Mutating a nanobody against TonB

The target was the energy transducer TonB from Parashewanella hymeniacidonis, possibly a single domain of it: MPINAAGKFNQYWITEKDQQNTILTLKQRNLLQKHSVKVVATYLVDSNGNVYDVKITESNGEGLFAEKVKLSLQRRVYKPAKTNPNRQPVYNRSQAEFAINKK

The binder was a nanobody (VHH) that started as: QVQLQESGGGLVQPGGSLRLSCAASGRISSNYNMSWFRQAPGKEREFVAVASWGGGKTFYADSVQGRFTVSRDDAKNTVYLQMNSLKPEDTAVYYCAIEDFPSSLNLNIYWGQGTQVTVSA

Backbone model:
Amino acid sequence: MPINAAGKFNQYWITEKDQQNTILTLKQRNLLQKHSVKVVATYLVDSNGNVYDVKITESNGEGLFAEKVKLSLQRRVYKPAKTNPNRQPVYNRSQAEFAINKK
Amino acid sequence: QVQLQESGGGLVQPGGSLRLSCAASGRISSNYNMSWFRQAPGKEREFVAVASWGGGKTFYADSVQGRFTVSRDDAKNTVYLQMNSLKPEDTAVYYCAIEDFPSSLNLNIYWGQGTQVTVSA
Repeated sequence: MPINAAGKFNQYWITEKDQQNTILTLKQRNLLQKHSVKVVATYLVDSNGNVYDVKITESNGEGLFAEKVKLSLQRRVYKPAKTNPNRQPVYNRSQAEFAINKK
Repeated sequence: QVQLQESGGGLVQPGGSLRLSCAASGRISSNYNMSWFRQAPGKEREFVAVASWGGGKTFYADSVQGRFTVSRDDAKNTVYLQMNSLKPEDTAVYYCAIEDFPSSLNLNIYWGQGTQVTVSA
């Protein structure tokens, strides 16, 4: 039975594989000229450390970053933390951020 | 902290050429794109060109396609912009940028201070 991580996700699962995609479309770059983009997603990490049921719950990205965030999460693999020997499945909420840094 | 230094701007006549350079230093992730933007007075900053990580793919704004060429020297962490067939509408401050991906869910964009390009008769 999955439980809600409740801000304690790293006590259950640690990132093992994080496949990066550095491609940005012109529309994504143009939006980032105006403001930083934040995308909130919820998802399940199962007992094997795989990600399922990814849902975008918040975004100021005008839909331009939703697919990128979904694919990034779906491609992640987690391993159990030392504090999670029983491989407890959890629901988690993450915020992806595409930020403009000023000098 | 990432630091960028642009150079190579100046005054040139229409039809002329300039080559911009931008050297990056400081702590950068292993995967990053190097890009050029420009901003004319009273206008929003606009994308010009990008040299992507991992195979050297390049992309250009329609307004500069065929006239500008972006390239990078990864050993020097330096990006170049060769600008040919310059037009008065290319007049702008040109900024280089690092598009740094610390993870699949995060992007940080670092900006240089800019170099002025002026195209006038």

Numbering runs sequentially along each chain and follows no antibody scheme. Nothing was measured: all structures and effects on binding were computed.

The site combined a strand around target Ala96 to Ala99, helical residues including Arg29, Leu32 and Leu73, and a loop spanning Asp18 to Leu24. The binder's CDR3 loop paired with the strand through backbone hydrogen bonds, while its framework residues Phe37, Phe47 and Trp111 lay against the helix bearing target Arg29 and Gln33.

The first candidate carried I109Y. In CDR3, Ile109 had rested on target Leu32 and paired with the backbone of Ala99 and Asn101. Binding-wise, the variant was predicted to be severely impaired relative to the start. It could not be placed reliably on the target, so contacts offered no explanation, and the starting design was kept.

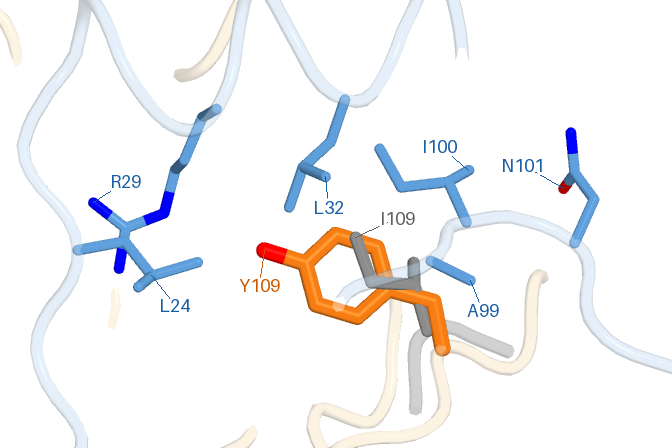
I109Y beside target Leu32, Ala99 and Asn101, with the old side chain gray, the new one orange and target residues blue. Only one of the repeated predictions is pictured each time, with dashes for its possible hydrogen bonds; some don't hold up in repeat predictions, and the text doesn't count them.

Three changes were made to CDR3: E99D, S104Y and N106Y. Glu99 had formed a salt bridge with target Arg29, Ser104 had hydrogen-bonded to target Asp18, Ser72 and Arg76, and Asn106 had grazed target Glu97. The predicted outcome for binding was a steep decline. No dependable pose emerged, and no single mutation could be blamed.

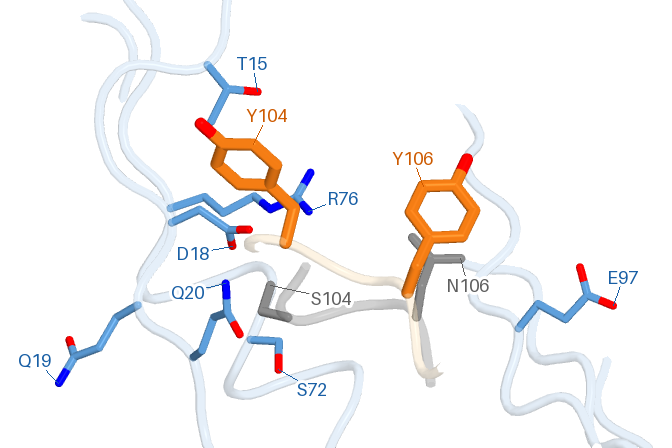
S104Y and N106Y laid onto the earlier design's pose, near target Asp18, Ser72, Arg76 and Glu97.

N108I replaced a CDR3 asparagine that only brushed target Ala99. The prediction marked this candidate as probably a better binder. Ile108 lay against target Lys102, and the backbone of framework Arg45 gained a hydrogen bond to target Gln33. Lysine has a long hydrocarbon stem, which plausibly suited a nonpolar neighbor. This became the best design so far, and N108I was carried forward.

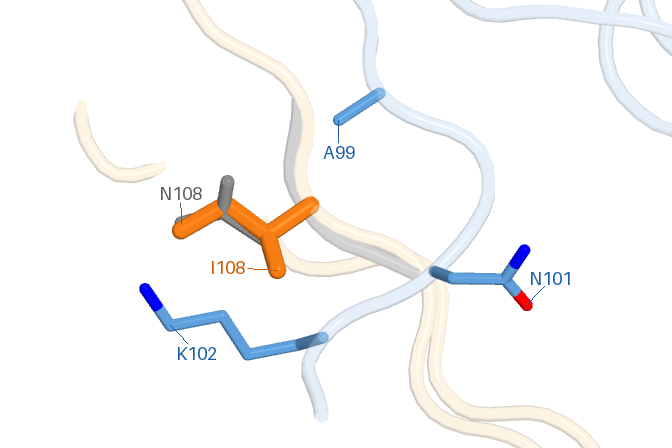
N108I with target Ala99, Asn101 and Lys102.

The next candidate combined F101I, L105I and N106R in CDR3. Phe101 had covered target Thr22 and Leu24, Leu105 had nestled among target Val69, Leu73, Arg76 and Ala96, and Asn106 had hardly reached target Glu97. In the model, the set seemed to hurt binding badly. Arg106 gained a salt bridge to target Glu97 and Ile105 kept the leucine's partners, but Ile101 lost target Leu24, and CDR1 Asn33 lost a hydrogen bond to target Thr22. The new charge pair apparently could not offset the losses.

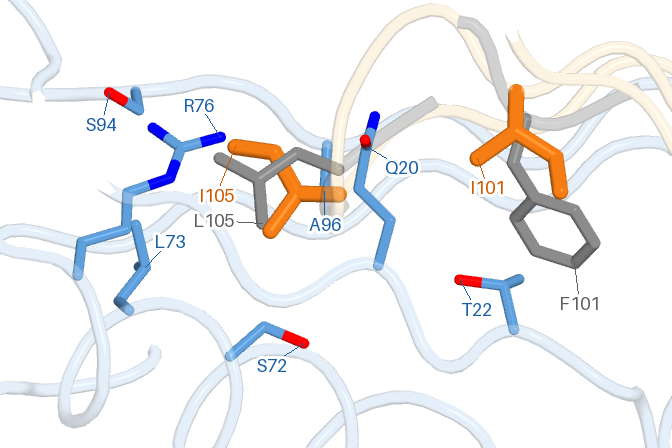
L105I and F101I with target Thr22, Leu73, Arg76 and Ala96.

S52K in CDR2 came with L105F and L107F. Ser52 had skimmed target Ile23, while Leu105 and Leu107 both paired with the target strand, the latter also touching target Leu24 and Phe98. Predicted binding was greatly impaired, and the pose was unresolved. Two added rings may have crowded the strand, though their effect could not be separated from the lysine's.

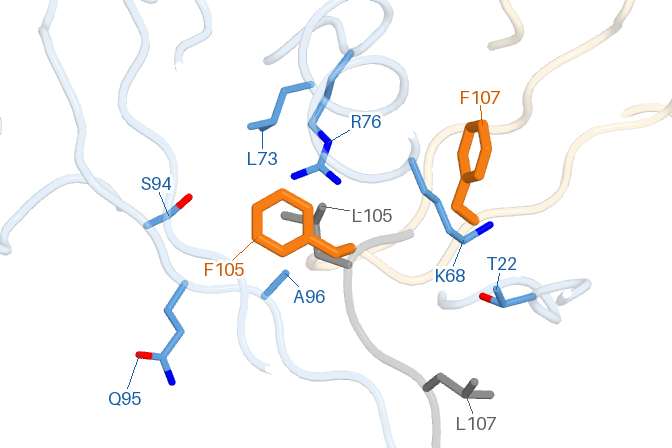
L105F and L107F with target Thr22, Lys68, Leu73, Arg76 and Ala96.

F101Y, I108Y and Y110W enlarged three CDR3 side chains. Phe101 had contacted target Thr22 and Leu24, and both Ile108 and Tyr110 had leaned on target Lys102. The computed result was a large decline in binding. Tyr108 and Trp110 kept that lysine contact, and Tyr108 also reached target Glu97 and Ala99. Tyr101 hydrogen-bonded to the target Thr22 backbone but left Leu24, and framework contacts with target Leu26 and Gln33 were lost. Local gains may have cost the wider fit.

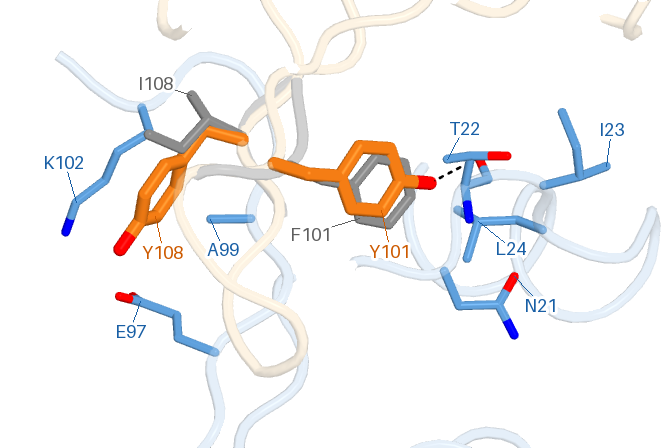
F101Y and I108Y with target Thr22, Leu24, Glu97 and Lys102.

L107M changed only the CDR3 leucine that sat against target Leu24 and Phe98. The model rated it probably a worse binder. Met107 kept those contacts and the strand pairing and added target Leu32, but binder Leu105 lost target Val69. These small differences did not clearly explain the result.

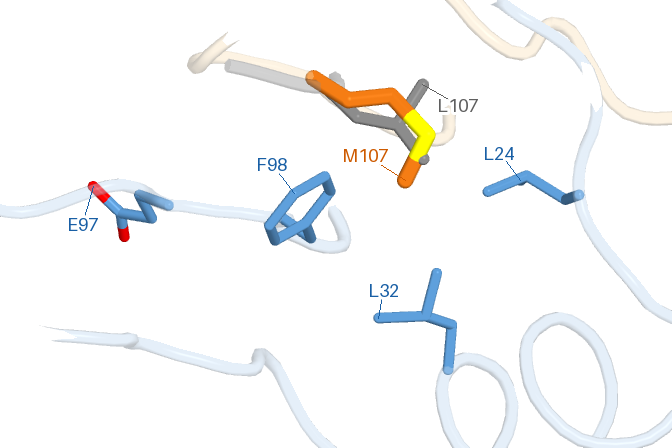
L107M with target Leu24, Leu32, Glu97 and Phe98.

N33S, N106G and I109V each trimmed a binder side chain. Asn33 had hydrogen-bonded to target Thr22, Asn106 had lightly touched target Glu97, and Ile109 had met target Leu32 while pairing with Ala99 and Lys102. Together they seemed to hurt predicted binding severely. With no trustworthy pose, lost contacts and the flexibility of glycine remained only possible causes.

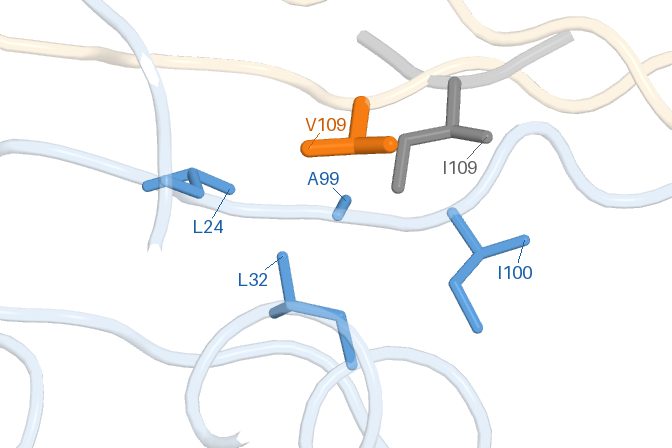
I109V with target Leu24, Leu32, Ala99 and Ile100.

Another candidate joined F59I in CDR2 with S104Y and Y110Q. Phe59 had rested on target Ile23, Ser104 had bonded to target Asp18 and Ser72, and Tyr110 had touched target Lys102. For binding, the variant was modelled as heavily impaired, with no settled placement. Tyrosine may have been too large for the serine's niche, but it was never tried there alone.

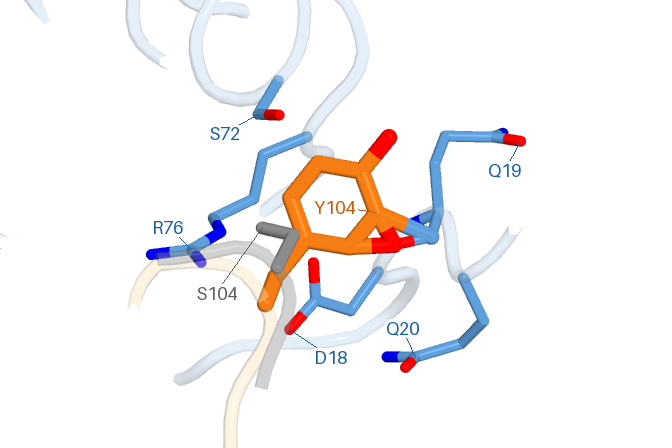
S104Y with target Asp18, Gln20, Ser72 and Arg76.

The binder next received F59L, S103A and L107Y. Phe59 had contacted target Ile23, Ser103 had skirted target Asp18, Gln20 and Arg76, and Leu107 had paired with target Glu97 and Ala99. The expected effect on binding was a decline. The pose shifted, with Leu59 also reaching target Thr25 and Leu26 and the Ala103 backbone bonding to target Arg76. Tyr107 lost its backbone bond to target Ala99, suggesting that the new contacts came at the expense of strand pairing.

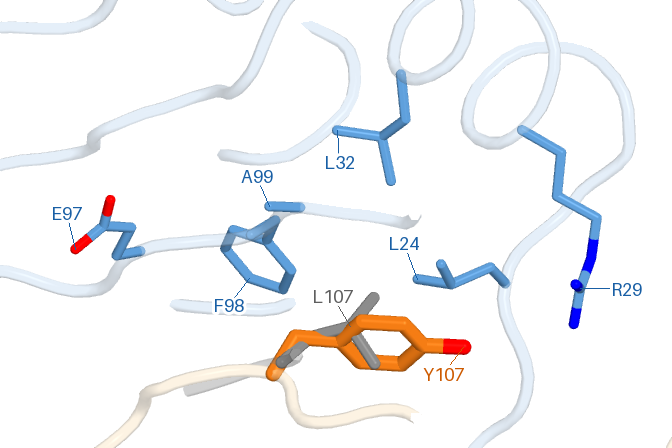
L107Y with target Leu24, Glu97, Phe98 and Ala99.

F101R put a positive charge in place of the CDR3 ring lying on target Thr22 and Leu24. This was probably a much worse binder, according to the model. Arg101 made a backbone hydrogen bond to target Gln20, but gave up the ring's packing and sat near target Lys68. Lost nonpolar contact and repulsion between like charges probably both contributed.

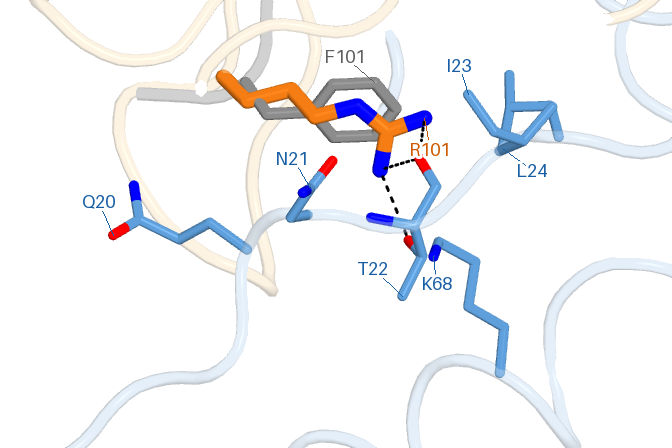
F101R with target Gln20, Thr22, Leu24 and Lys68.

L105F was then tried alone, where the binder's leucine met target Val69, Leu73, Arg76 and Ala96. It seemed to hurt computed binding greatly. Phe105 kept these neighbors and added target Ser94, yet the adjacent binder Ser104 lost its backbone bond to target Ser72, as did binder Arg45 to target Gln33. The ring may have fitted only by displacing the loop around it.

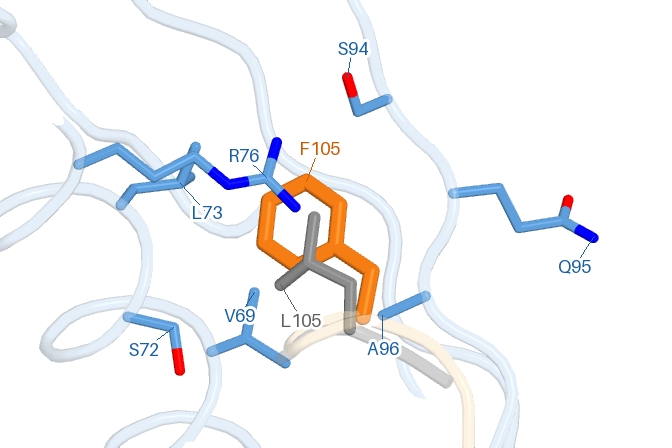
L105F with target Val69, Ser72, Leu73, Arg76, Ser94 and Ala96.

E99Q removed the charge from the binder's salt bridge partner for target Arg29 while nearly preserving its shape. Binding was predicted to be sharply impaired. Gln99 merely brushed target Thr22 and Leu24, binder Val50 lost target Arg29, and binder Phe47 lost target Leu26. The charge pair therefore appeared to organize the surrounding packing as well.

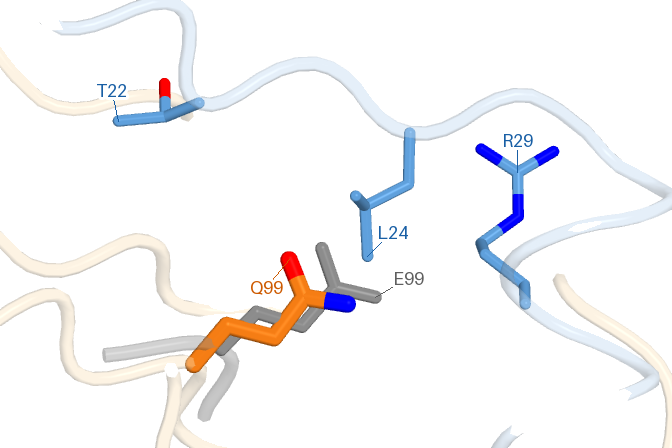
E99Q with target Thr22, Leu24 and Arg29.

A single change, S104D, was made to the CDR3 serine that bonded to target Asp18 and Ser72 and touched Gln20. The modelled outcome was a large drop in binding. Asp104 formed a salt bridge with target Arg76 but lost the serine's contacts. That hydrogen bond network was probably worth more, and target Asp18 may also have repelled the new acid.

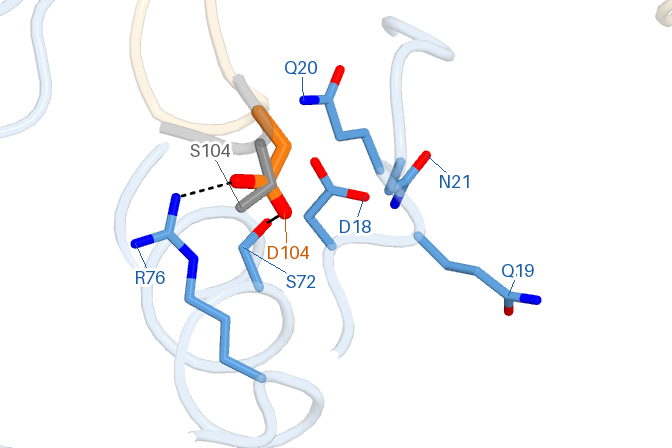
S104D with target Asp18, Gln20, Ser72 and Arg76.

L105T placed a smaller, polar residue where the binder's leucine contacted target Val69, Leu73, Arg76 and Ala96. The prediction read as probably a neutral change. Thr105 retained target Leu73, Ala96 and the backbone bond to Glu97, and it hydrogen-bonded to Arg76, which perhaps made up for the reduced packing. The mutation was not carried forward.

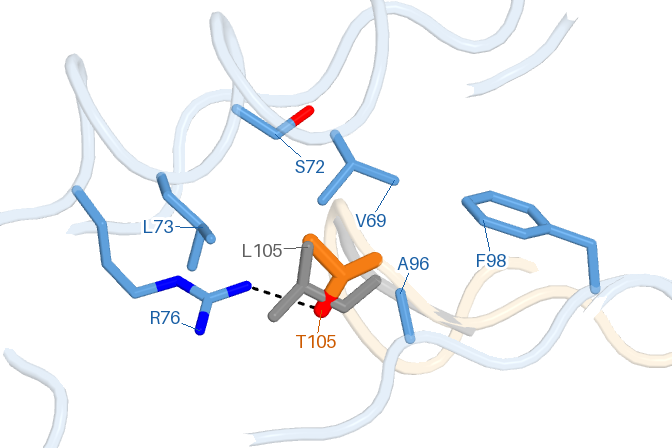
L105T with target Val69, Leu73, Arg76 and Ala96.

V50P in CDR2 was combined with F101Y and I109V. Val50 had touched target Arg29, Phe101 target Thr22 and Leu24, and Ile109 target Leu32. The combination seemed very harmful to predicted binding and gave no credible pose. Proline might have distorted the binder's backbone, but the other two mutations had also appeared in candidates that fared poorly.

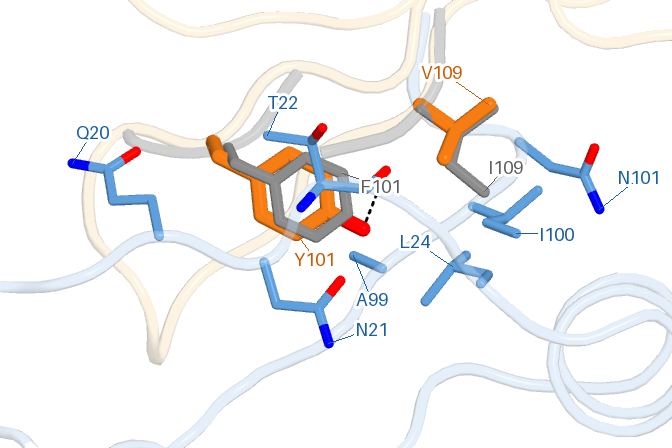
I109V and F101Y with target Thr22, Leu24, Ala99 and Ile100.

K57L, L107M and I109Y were applied together to the best design so far, which still carried only N108I. Lys57 in CDR2 had had no lasting target contact, Leu107 had touched target Leu24 and Phe98, and Ile109 had touched target Leu32. Binding-wise, the variant was predicted to be improved, and all three mutations were kept.

Tyr109 lay against target Leu32 and Ile100 without the isoleucine's backbone pairing, while framework Trp111 gained a hydrogen bond to the target Asn101 backbone. Met107 held the strand and target Phe98, and Leu57 only grazed target Ile23. Since L107M and I109Y had each fared worse as single mutations, their effects apparently depended on context. Flexible methionine may have made room for the tyrosine, though Leu57 or Ile108, both absent when I109Y was first tried, could also have mattered.

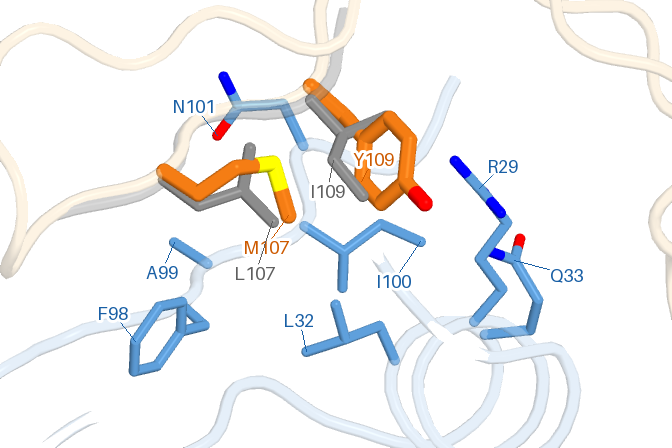
I109Y and L107M with target Leu32, Phe98, Ile100 and Asn101.

On this new background, E99D shortened the binder's acid that paired with target Arg29. The predicted outcome for binding was a steep decline. No reliable pose was found, but as the charge was unchanged, the salt bridge probably required the reach of glutamate.

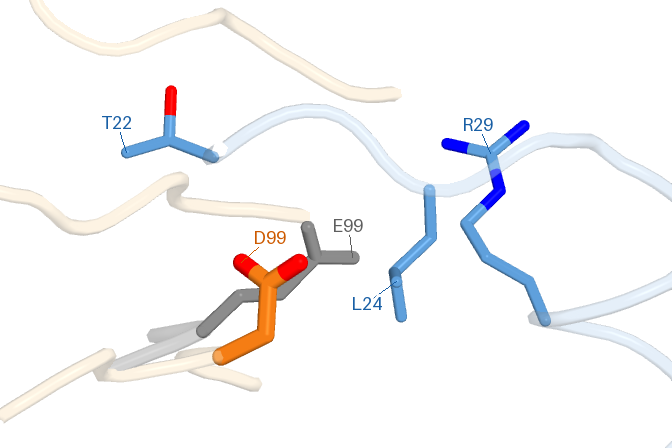
E99D with target Thr22, Leu24 and Arg29.

The best design overall carried K57L, L107M, N108I and I109Y, had a confidently modelled interface, and was predicted to bind far better than the start: QVQLQESGGGLVQPGGSLRLSCAASGRISSNYNMSWFRQAPGKEREFVAVASWGGGLTFYADSVQGRFTVSRDDAKNTVYLQMNSLKPEDTAVYYCAIEDFPSSLNMIYYWGQGTQVTVSA

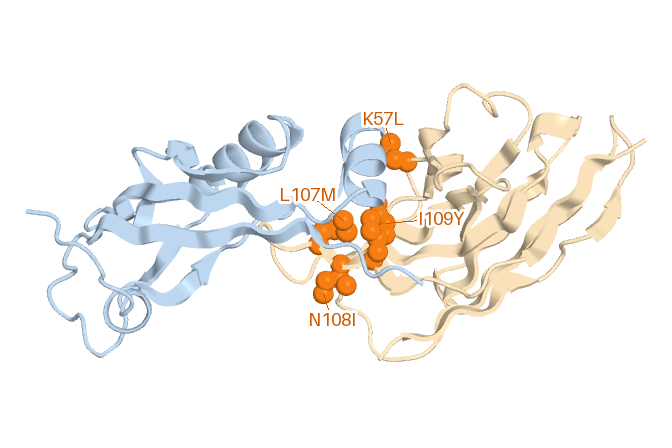
The whole final complex, with the target pale blue, the binder pale orange and the side chains that differ from the start as orange spheres.

The predictions favored a binder whose CDR3 paired with target Glu97 and Ala99 through the backbone of positions 105 and 107. Around that pairing, they favored glutamate at binder position 99, with both the charge and the length to meet target Arg29, phenylalanine at 101 over target Thr22 and Leu24, and a small hydrogen-bonding serine at 104 beside target Asp18 and Ser72. Position 105 accepted leucine or threonine. Binder Asn33 held target Thr22, and the framework aromatics covered target Leu26, Arg29 and Gln33.

The predicted gains centered on the end of CDR3. Nonpolar Ile108 helped by itself, touching target Lys102 at first and Asn101 in the final design, whereas Met107 and Tyr109 were favored only as a set with Leu57. The predictions argued against shortening or neutralizing binder Glu99, a positive charge at 101, an acid at 104 and an aromatic ring at 105. They also warned against accepting a new salt bridge or extra packing at the cost of the hydrogen bonds to target Asp18, Thr22 and Ser72.